# Reading a nanobody interface on a phage tail protein

The target, a phage tail protein from a Chloroflexota bacterium: MAFVDGNGSRFRIADVNGVARDLSAFITEVRGLPGARSLYEVTALGDSGARFNPSVDAVEFTLRGIYDDTTSAGVDVVLGALRYHTSPVVFEYAPSGFAASKPRYTGECWVRSYELASRAGGPVSWQATLQVEGVTTRIVGT

The starting binder, a 114-residue nanobody: QVQLQESGGGLVQAGGSLRLSCAASGSIYGINNMGWYRQAPGKQREFVAISTGRNAMYAGSVKGRFTISRDNAKNTVYLQMNSLEPEDTAVYYCNVGQGRRDYWGQGTQVTVSA

The site consists of several target strands and adjoining loops. The binder's CDR2 lies against Val90, Glu108 and the stretch from Arg12 to Ala20, while CDR1 and CDR3 meet Thr106 and the run from Thr137 to Val140. Numbering is sequential along each chain, not by an antibody scheme.

All structures and binding effects here come from prediction, not from laboratory tests. Each mutant is made from the best design so far, the incumbent, and compared with it. Swapped residues belong to the binder, and the partners they touch belong to the target.

## Around the three loops

The first swap is N33L, in CDR1, where Asn33 packs on Thr106. Versus the starting design, this mutant is predicted to be the stronger binder, and it becomes the incumbent. Leu33 keeps Thr106 and also reaches Thr137 and Ile139. A nonpolar side chain probably suits their methyl-rich surface better than an amide does.

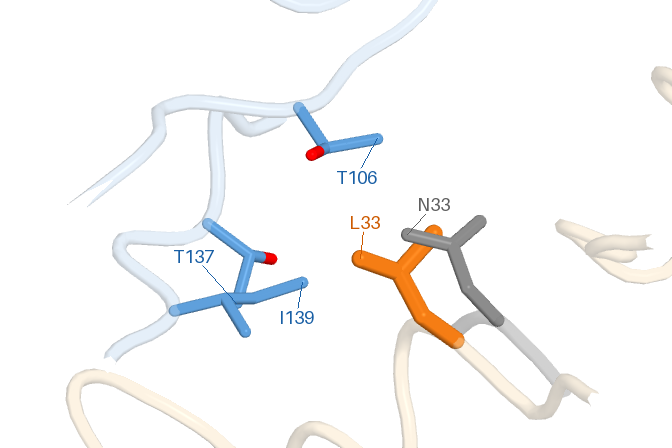
N33L beside target Thr106, Thr137 and Ile139, with the old side chain gray, the new one orange and target residues blue. The close-ups each come from a single predicted structure, whose polar contacts are dashed; only those that persist from model to model count as bonds in the text.

G53R/Y58M changes CDR2, where Gly53 has no lasting contact and Tyr58 pairs its backbone with those of Gly18 and Ala20. The pair improves predicted affinity, and both swaps are kept. Arg53 finds no steady partner, and Met58 makes the same backbone bonds. Elsewhere, binder Arg45 hydrogen-bonds to Thr142, Met57 packs on Arg12, and Gly99 pairs backbones with Arg138. The benefit may be indirect, and neither swap can be credited alone.

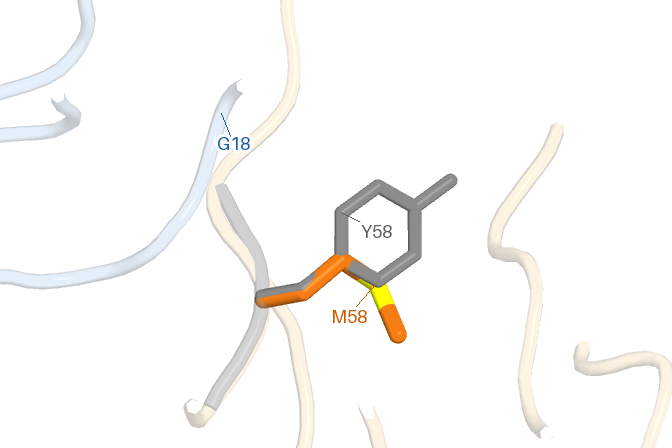
Y58M beside target Gly18.

G97A adds a methyl group in CDR3, where Gly97 only grazes Thr137 and Ile139. With this swap, the binder is expected to bind worse. Ala97 packs on Ile139, but binder Gly99 loses its backbone bond to Arg138. The loop may need glycine's flexibility or small size here.

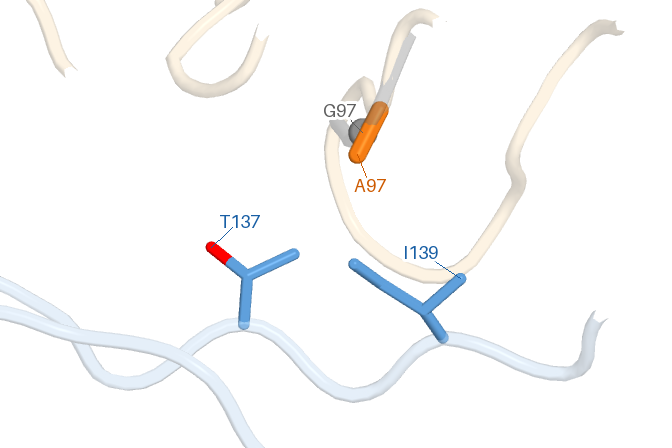
G97A beside target Thr137 and Ile139.

## CDR2 at Glu108, with partners in CDR1 and CDR3

L33N/T52A replaces Leu33, on its patch of Thr106, Thr137 and Ile139, and Thr52, which packs on and hydrogen-bonds to Glu108. Against the incumbent, the mutant is predicted to be weaker. Asn33 hardly reaches the patch. Ala52 still packs on Glu108, which gains backbone hydrogen bonds from binder Arg54 and Asn55. Undoing the helpful leucine could explain the decline, so the effect of Ala52 remains unknown.

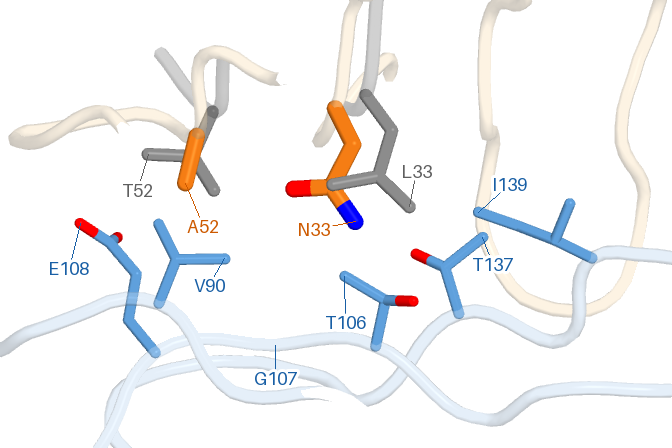
L33N/T52A with target Val90, Thr106, Glu108, Thr137 and Ile139.

R54V/N55H alters Arg54, which forms salt bridges with Glu108 and Glu133, and Asn55, which packs on and hydrogen-bonds to Glu108. Predicted affinity falls sharply. His55 keeps a bond to Glu108 and packs on Ser87 and Pro88, but Val54 makes little contact, and binder Gly99 loses Arg138. Removing a positive charge beside two carboxylates is a plausible cause, though it is not tested alone.

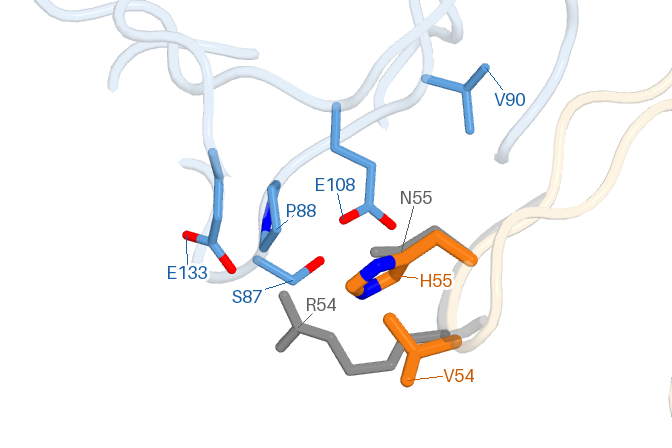
R54V/N55H with target Ser87, Pro88, Val90, Glu108 and Glu133.

T52N/R100Y changes Thr52, at Glu108, and CDR3's Arg100, which rests against the like-charged Arg138. If both are made, the binder is expected to bind far worse. No reliable pose emerges, so there are no contacts to explain why.

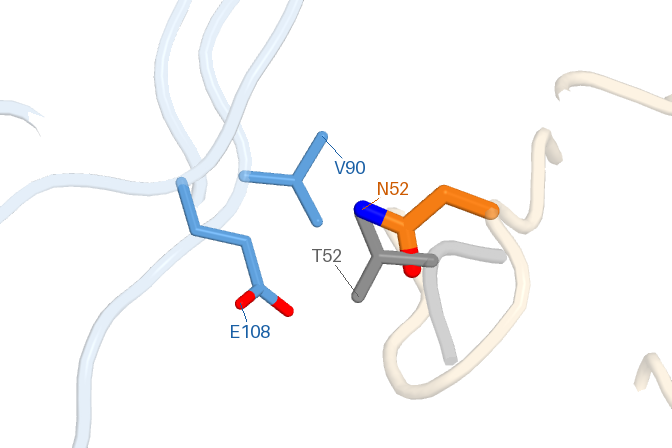
T52N beside target Val90 and Glu108.

T52R/D102Y pairs another swap at Thr52 with one at CDR3's Asp102, which packs on Ile139 and Val140 and hydrogen-bonds to the Val140 backbone. This mutant is predicted to be much weaker than the incumbent, and its placement is uncertain. Arginine might complement Glu108 in charge yet be too large for the space, but Tyr102 could equally be responsible.

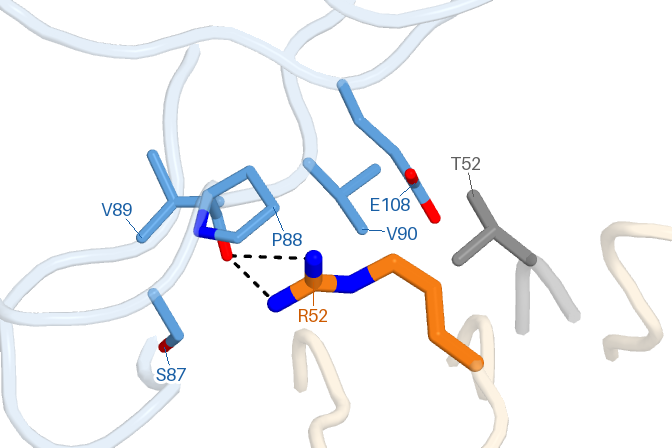
T52R with target Ser87, Pro88, Val89, Val90 and Glu108.

## The surface around Thr106 and Arg138

L33W/R101Q replaces Leu33, on its three-residue patch, and Arg101, which only brushes Arg138. The pair greatly weakens modelled affinity. Trp33 packs on Thr137 and Ile139 and hydrogen-bonds to Thr137, but leaves Thr106, while Gln101 skims Thr137. Despite some gains elsewhere, binder Asn32 loses Thr137, Met57 loses Arg12, and Gly99 loses Arg138. The bulky indole may displace its neighbors, although Gln101 is not excluded.

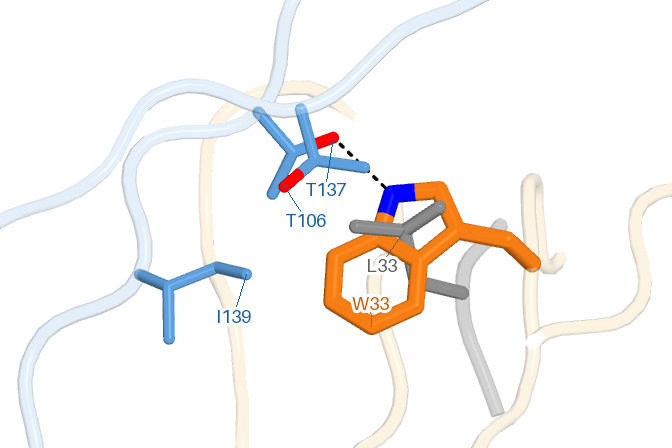
L33W beside target Thr106, Thr137 and Ile139.

I50D/R100H changes CDR2's Ile50, in light contact with Val90, Glu92 and Thr106, and Arg100, against Arg138. With these swaps, binding is expected to be far worse. Asp50 puts a negative charge near Glu92, His100 scarcely meets Arg138, and binder Leu33 loses Thr137. Repulsion at Glu92 plausibly contributes, outweighing a new bond from binder Asn95 to target Arg104.

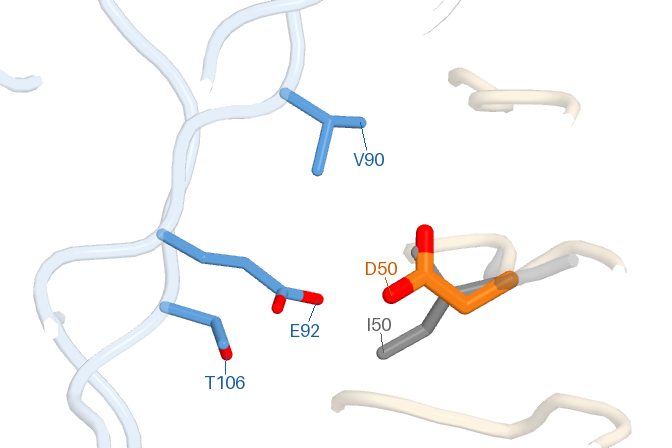
I50D beside target Val90, Glu92 and Thr106.

## The edge at Ala14 to Ala20, and its neighbors

M58Y/G97E changes Met58, backbone-paired with Gly18 and Ala20, and Gly97, close to Thr137 and Ile139. The mutant is predicted to be a far weaker binder, with no dependable pose. The starting design accommodates Tyr58, so suspicion falls on Glu97, at a position where even alanine is disfavored.

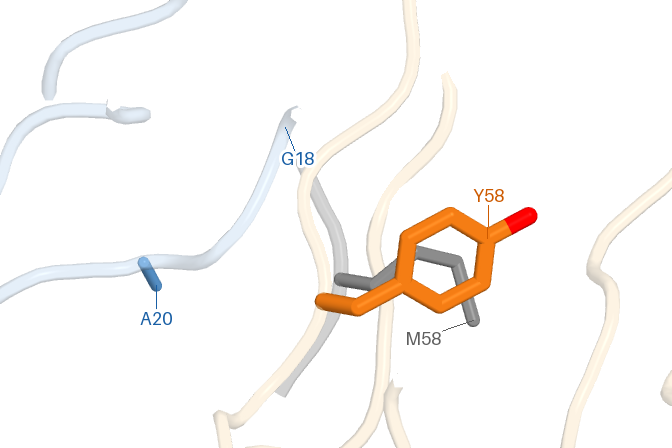
M58Y beside target Gly18 and Ala20.

T52I/M57V puts beta-branched hydrophobic residues in place of Thr52, at Glu108, and Met57, which packs on Arg12, Ile13, Ala14, Ala20 and Val90. Computed affinity drops steeply, and the binder cannot be placed with confidence. Valine may be too short to replace methionine, or isoleucine may crowd Glu108.

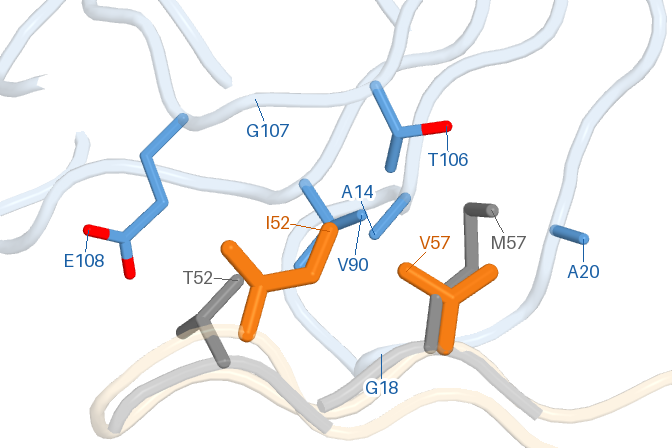
T52I/M57V laid onto the incumbent's pose, with target Ala14, Ala20, Val90 and Glu108.

M57F changes only Met57, in that same pocket. If it is made, the binder is predicted to bind far worse. Again there is no trustworthy pose, but here a single swap is responsible. The pocket probably suits a slender, flexible chain better than a rigid ring, so hydrophobicity alone is not enough.

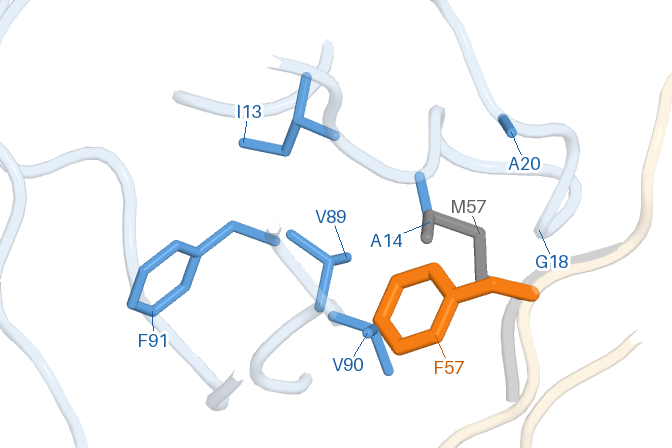
M57F laid onto the incumbent's pose, with target Ile13, Ala14, Ala20 and Val90.

## The region of Pro88 and Glu108

N55D/G99E introduces acids at Asn55, bonded to Glu108, and at CDR3's Gly99, backbone-paired with Arg138. Next to the incumbent, this mutant is expected to be much weaker. Asp55 sets its charge beside Glu108, Glu99 bonds through its backbone to Thr137 instead, and binder Met57 loses Arg12. Trading a hydrogen bond for repulsion at Glu108 is a likely cost, though Glu99 may share the blame.

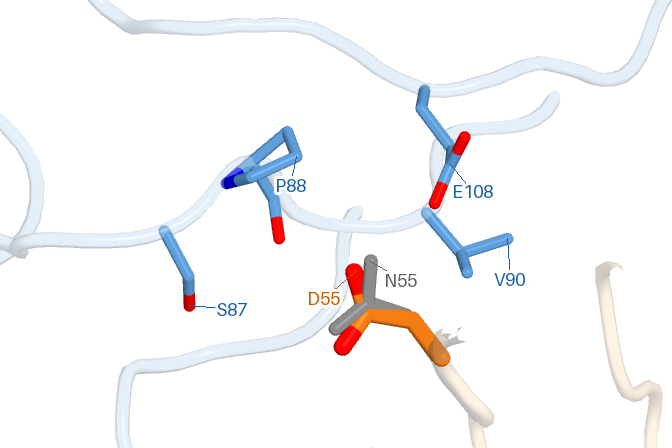
N55D with target Ser87, Pro88, Val90 and Glu108.

T52G removes the Thr52 side chain that packs on and hydrogen-bonds to Glu108. The swap raises predicted affinity and is carried forward. Gly52 makes only glancing contact with Val90 and Glu108, but the backbones of binder Arg53 and Arg54 now hydrogen-bond to Glu108. The Asn55 side chain turns from Glu108 to Ser87, while binder Leu33 loses Ile139 and Gly99 loses Arg138. Glycine probably lets the loop settle around the carboxylate, which would also fit the poor showing of mutants with larger residues here.

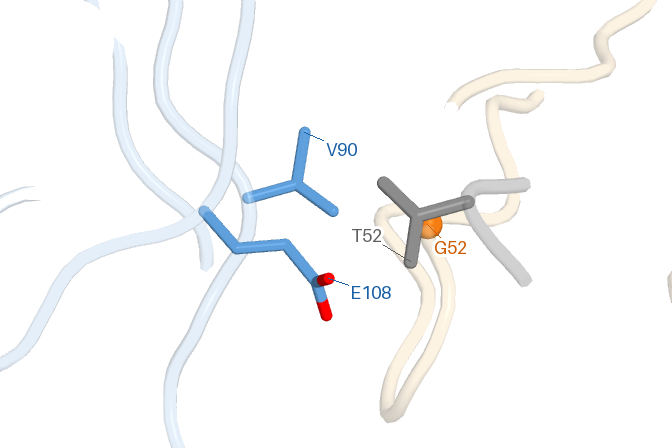
T52G beside target Val90 and Glu108.

N55S/M58Y changes Asn55, now bonded to Ser87, the Pro88 backbone and, through its own backbone, Glu108. It also replaces Met58, paired with Gly18 and Ala20. With both swaps, the binder is expected to bind better, and this mutant takes over as incumbent. Ser55 gives up Ser87, keeps the other bonds and adds a side-chain bond to Glu108. Tyr58 preserves the backbone pairing. The short hydroxyl seems well placed, but its contribution cannot be separated from the tyrosine's.

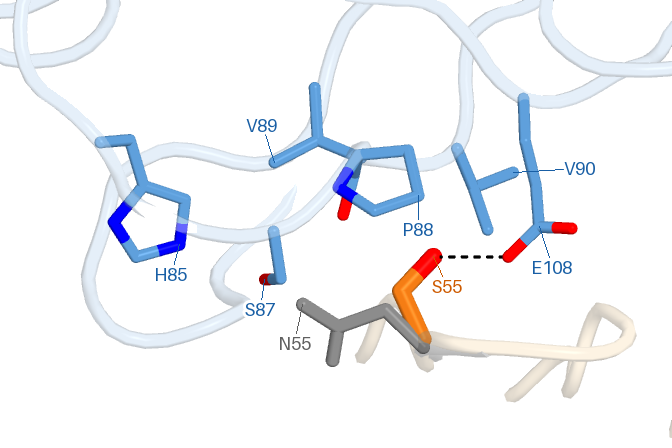
N55S with target Ser87, Pro88, Val90 and Glu108.

## CDR1 at Thr106 and Thr137

L33R replaces Leu33, which now packs on Thr106 and Thr137. The mutant is predicted to be weaker than the incumbent. Arg33 touches Thr106 and Ile139 but loses Thr137. Its charge finds no salt bridge and probably fits this uncharged patch poorly.

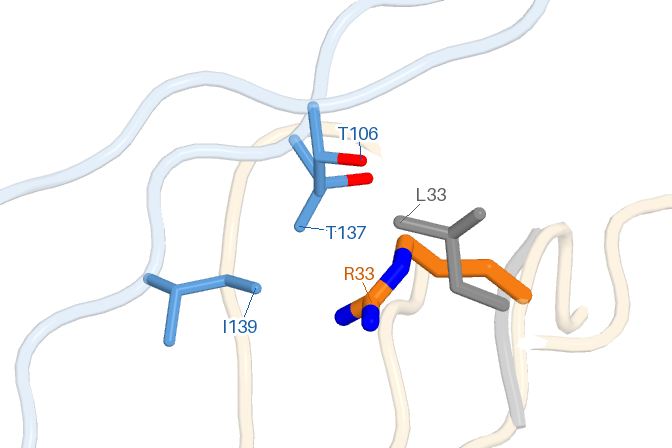
L33R beside target Thr106, Thr137 and Ile139.

L33Y/D102N changes the same leucine along with Asp102, which packs on Ile139 and bonds to the Val140 backbone. The pair lowers modelled affinity. Tyr33 covers Thr106, Thr137 and Ile139, while Asn102 keeps Ile139 but shifts its bond to the Arg138 backbone. Binder Asn32 loses Val135, and binder Trp104 loses its bond to Val140. Either swap could cause these losses, which apparently outweigh the broader packing.

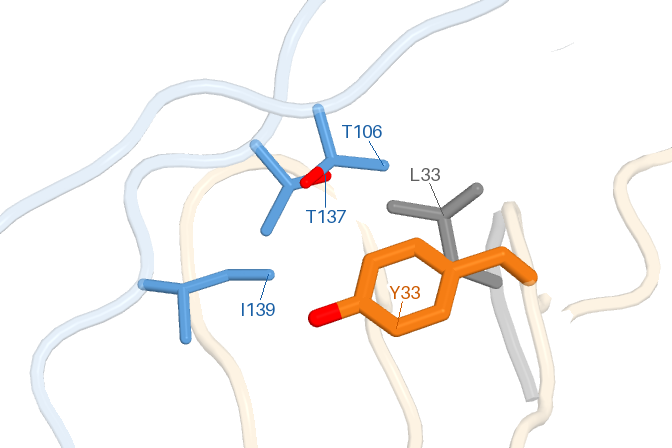
L33Y beside target Thr106, Thr137 and Ile139.

## What this target wants

The best design overall carries N33L/T52G/G53R/N55S, with Tyr58 restored. It has a confidently modelled interface and is predicted to bind far better than the start.

Its sequence: QVQLQESGGGLVQAGGSLRLSCAASGSIYGINLMGWYRQAPGKQREFVAISGRRSAMYAGSVKGRFTISRDNAKNTVYLQMNSLEPEDTAVYYCNVGQGRRDYWGQGTQVTVSA

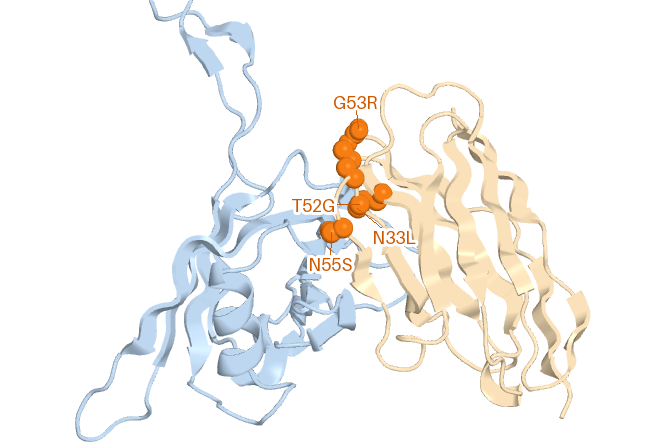
The final complex, with the target pale blue, the binder pale orange and side chains that differ from the start as orange spheres.

The predictions favor a CDR2 that surrounds target Glu108 with hydrogen-bond donors: glycine at 52 to make room, backbone bonds from 53 and 54, and a small polar residue such as Ser55. Binder Arg54 adds a salt bridge to Glu133. Nearby, flexible Met57 fills the pocket between Ala14, Ala20 and Val90, and Ile50 packs on Val90. Position 58 pairs with Gly18 and Ala20 through its backbone, as either tyrosine or methionine.

In CDR1, the predictions favor a medium-sized aliphatic residue, Leu33, on Thr106 and Thr137. In CDR3, they favor keeping Gly97, along with Asp102 against Ile139 and Val140. Binder Arg100 ends up in a salt bridge with target Asp57.

Single swaps argue against a ring at 57, asparagine or arginine at 33, and even a methyl group at 97. Paired swaps suggest, less firmly, avoiding acids at 50 and 55, bulk at 52, aromatics at 33 and the loss of Arg54.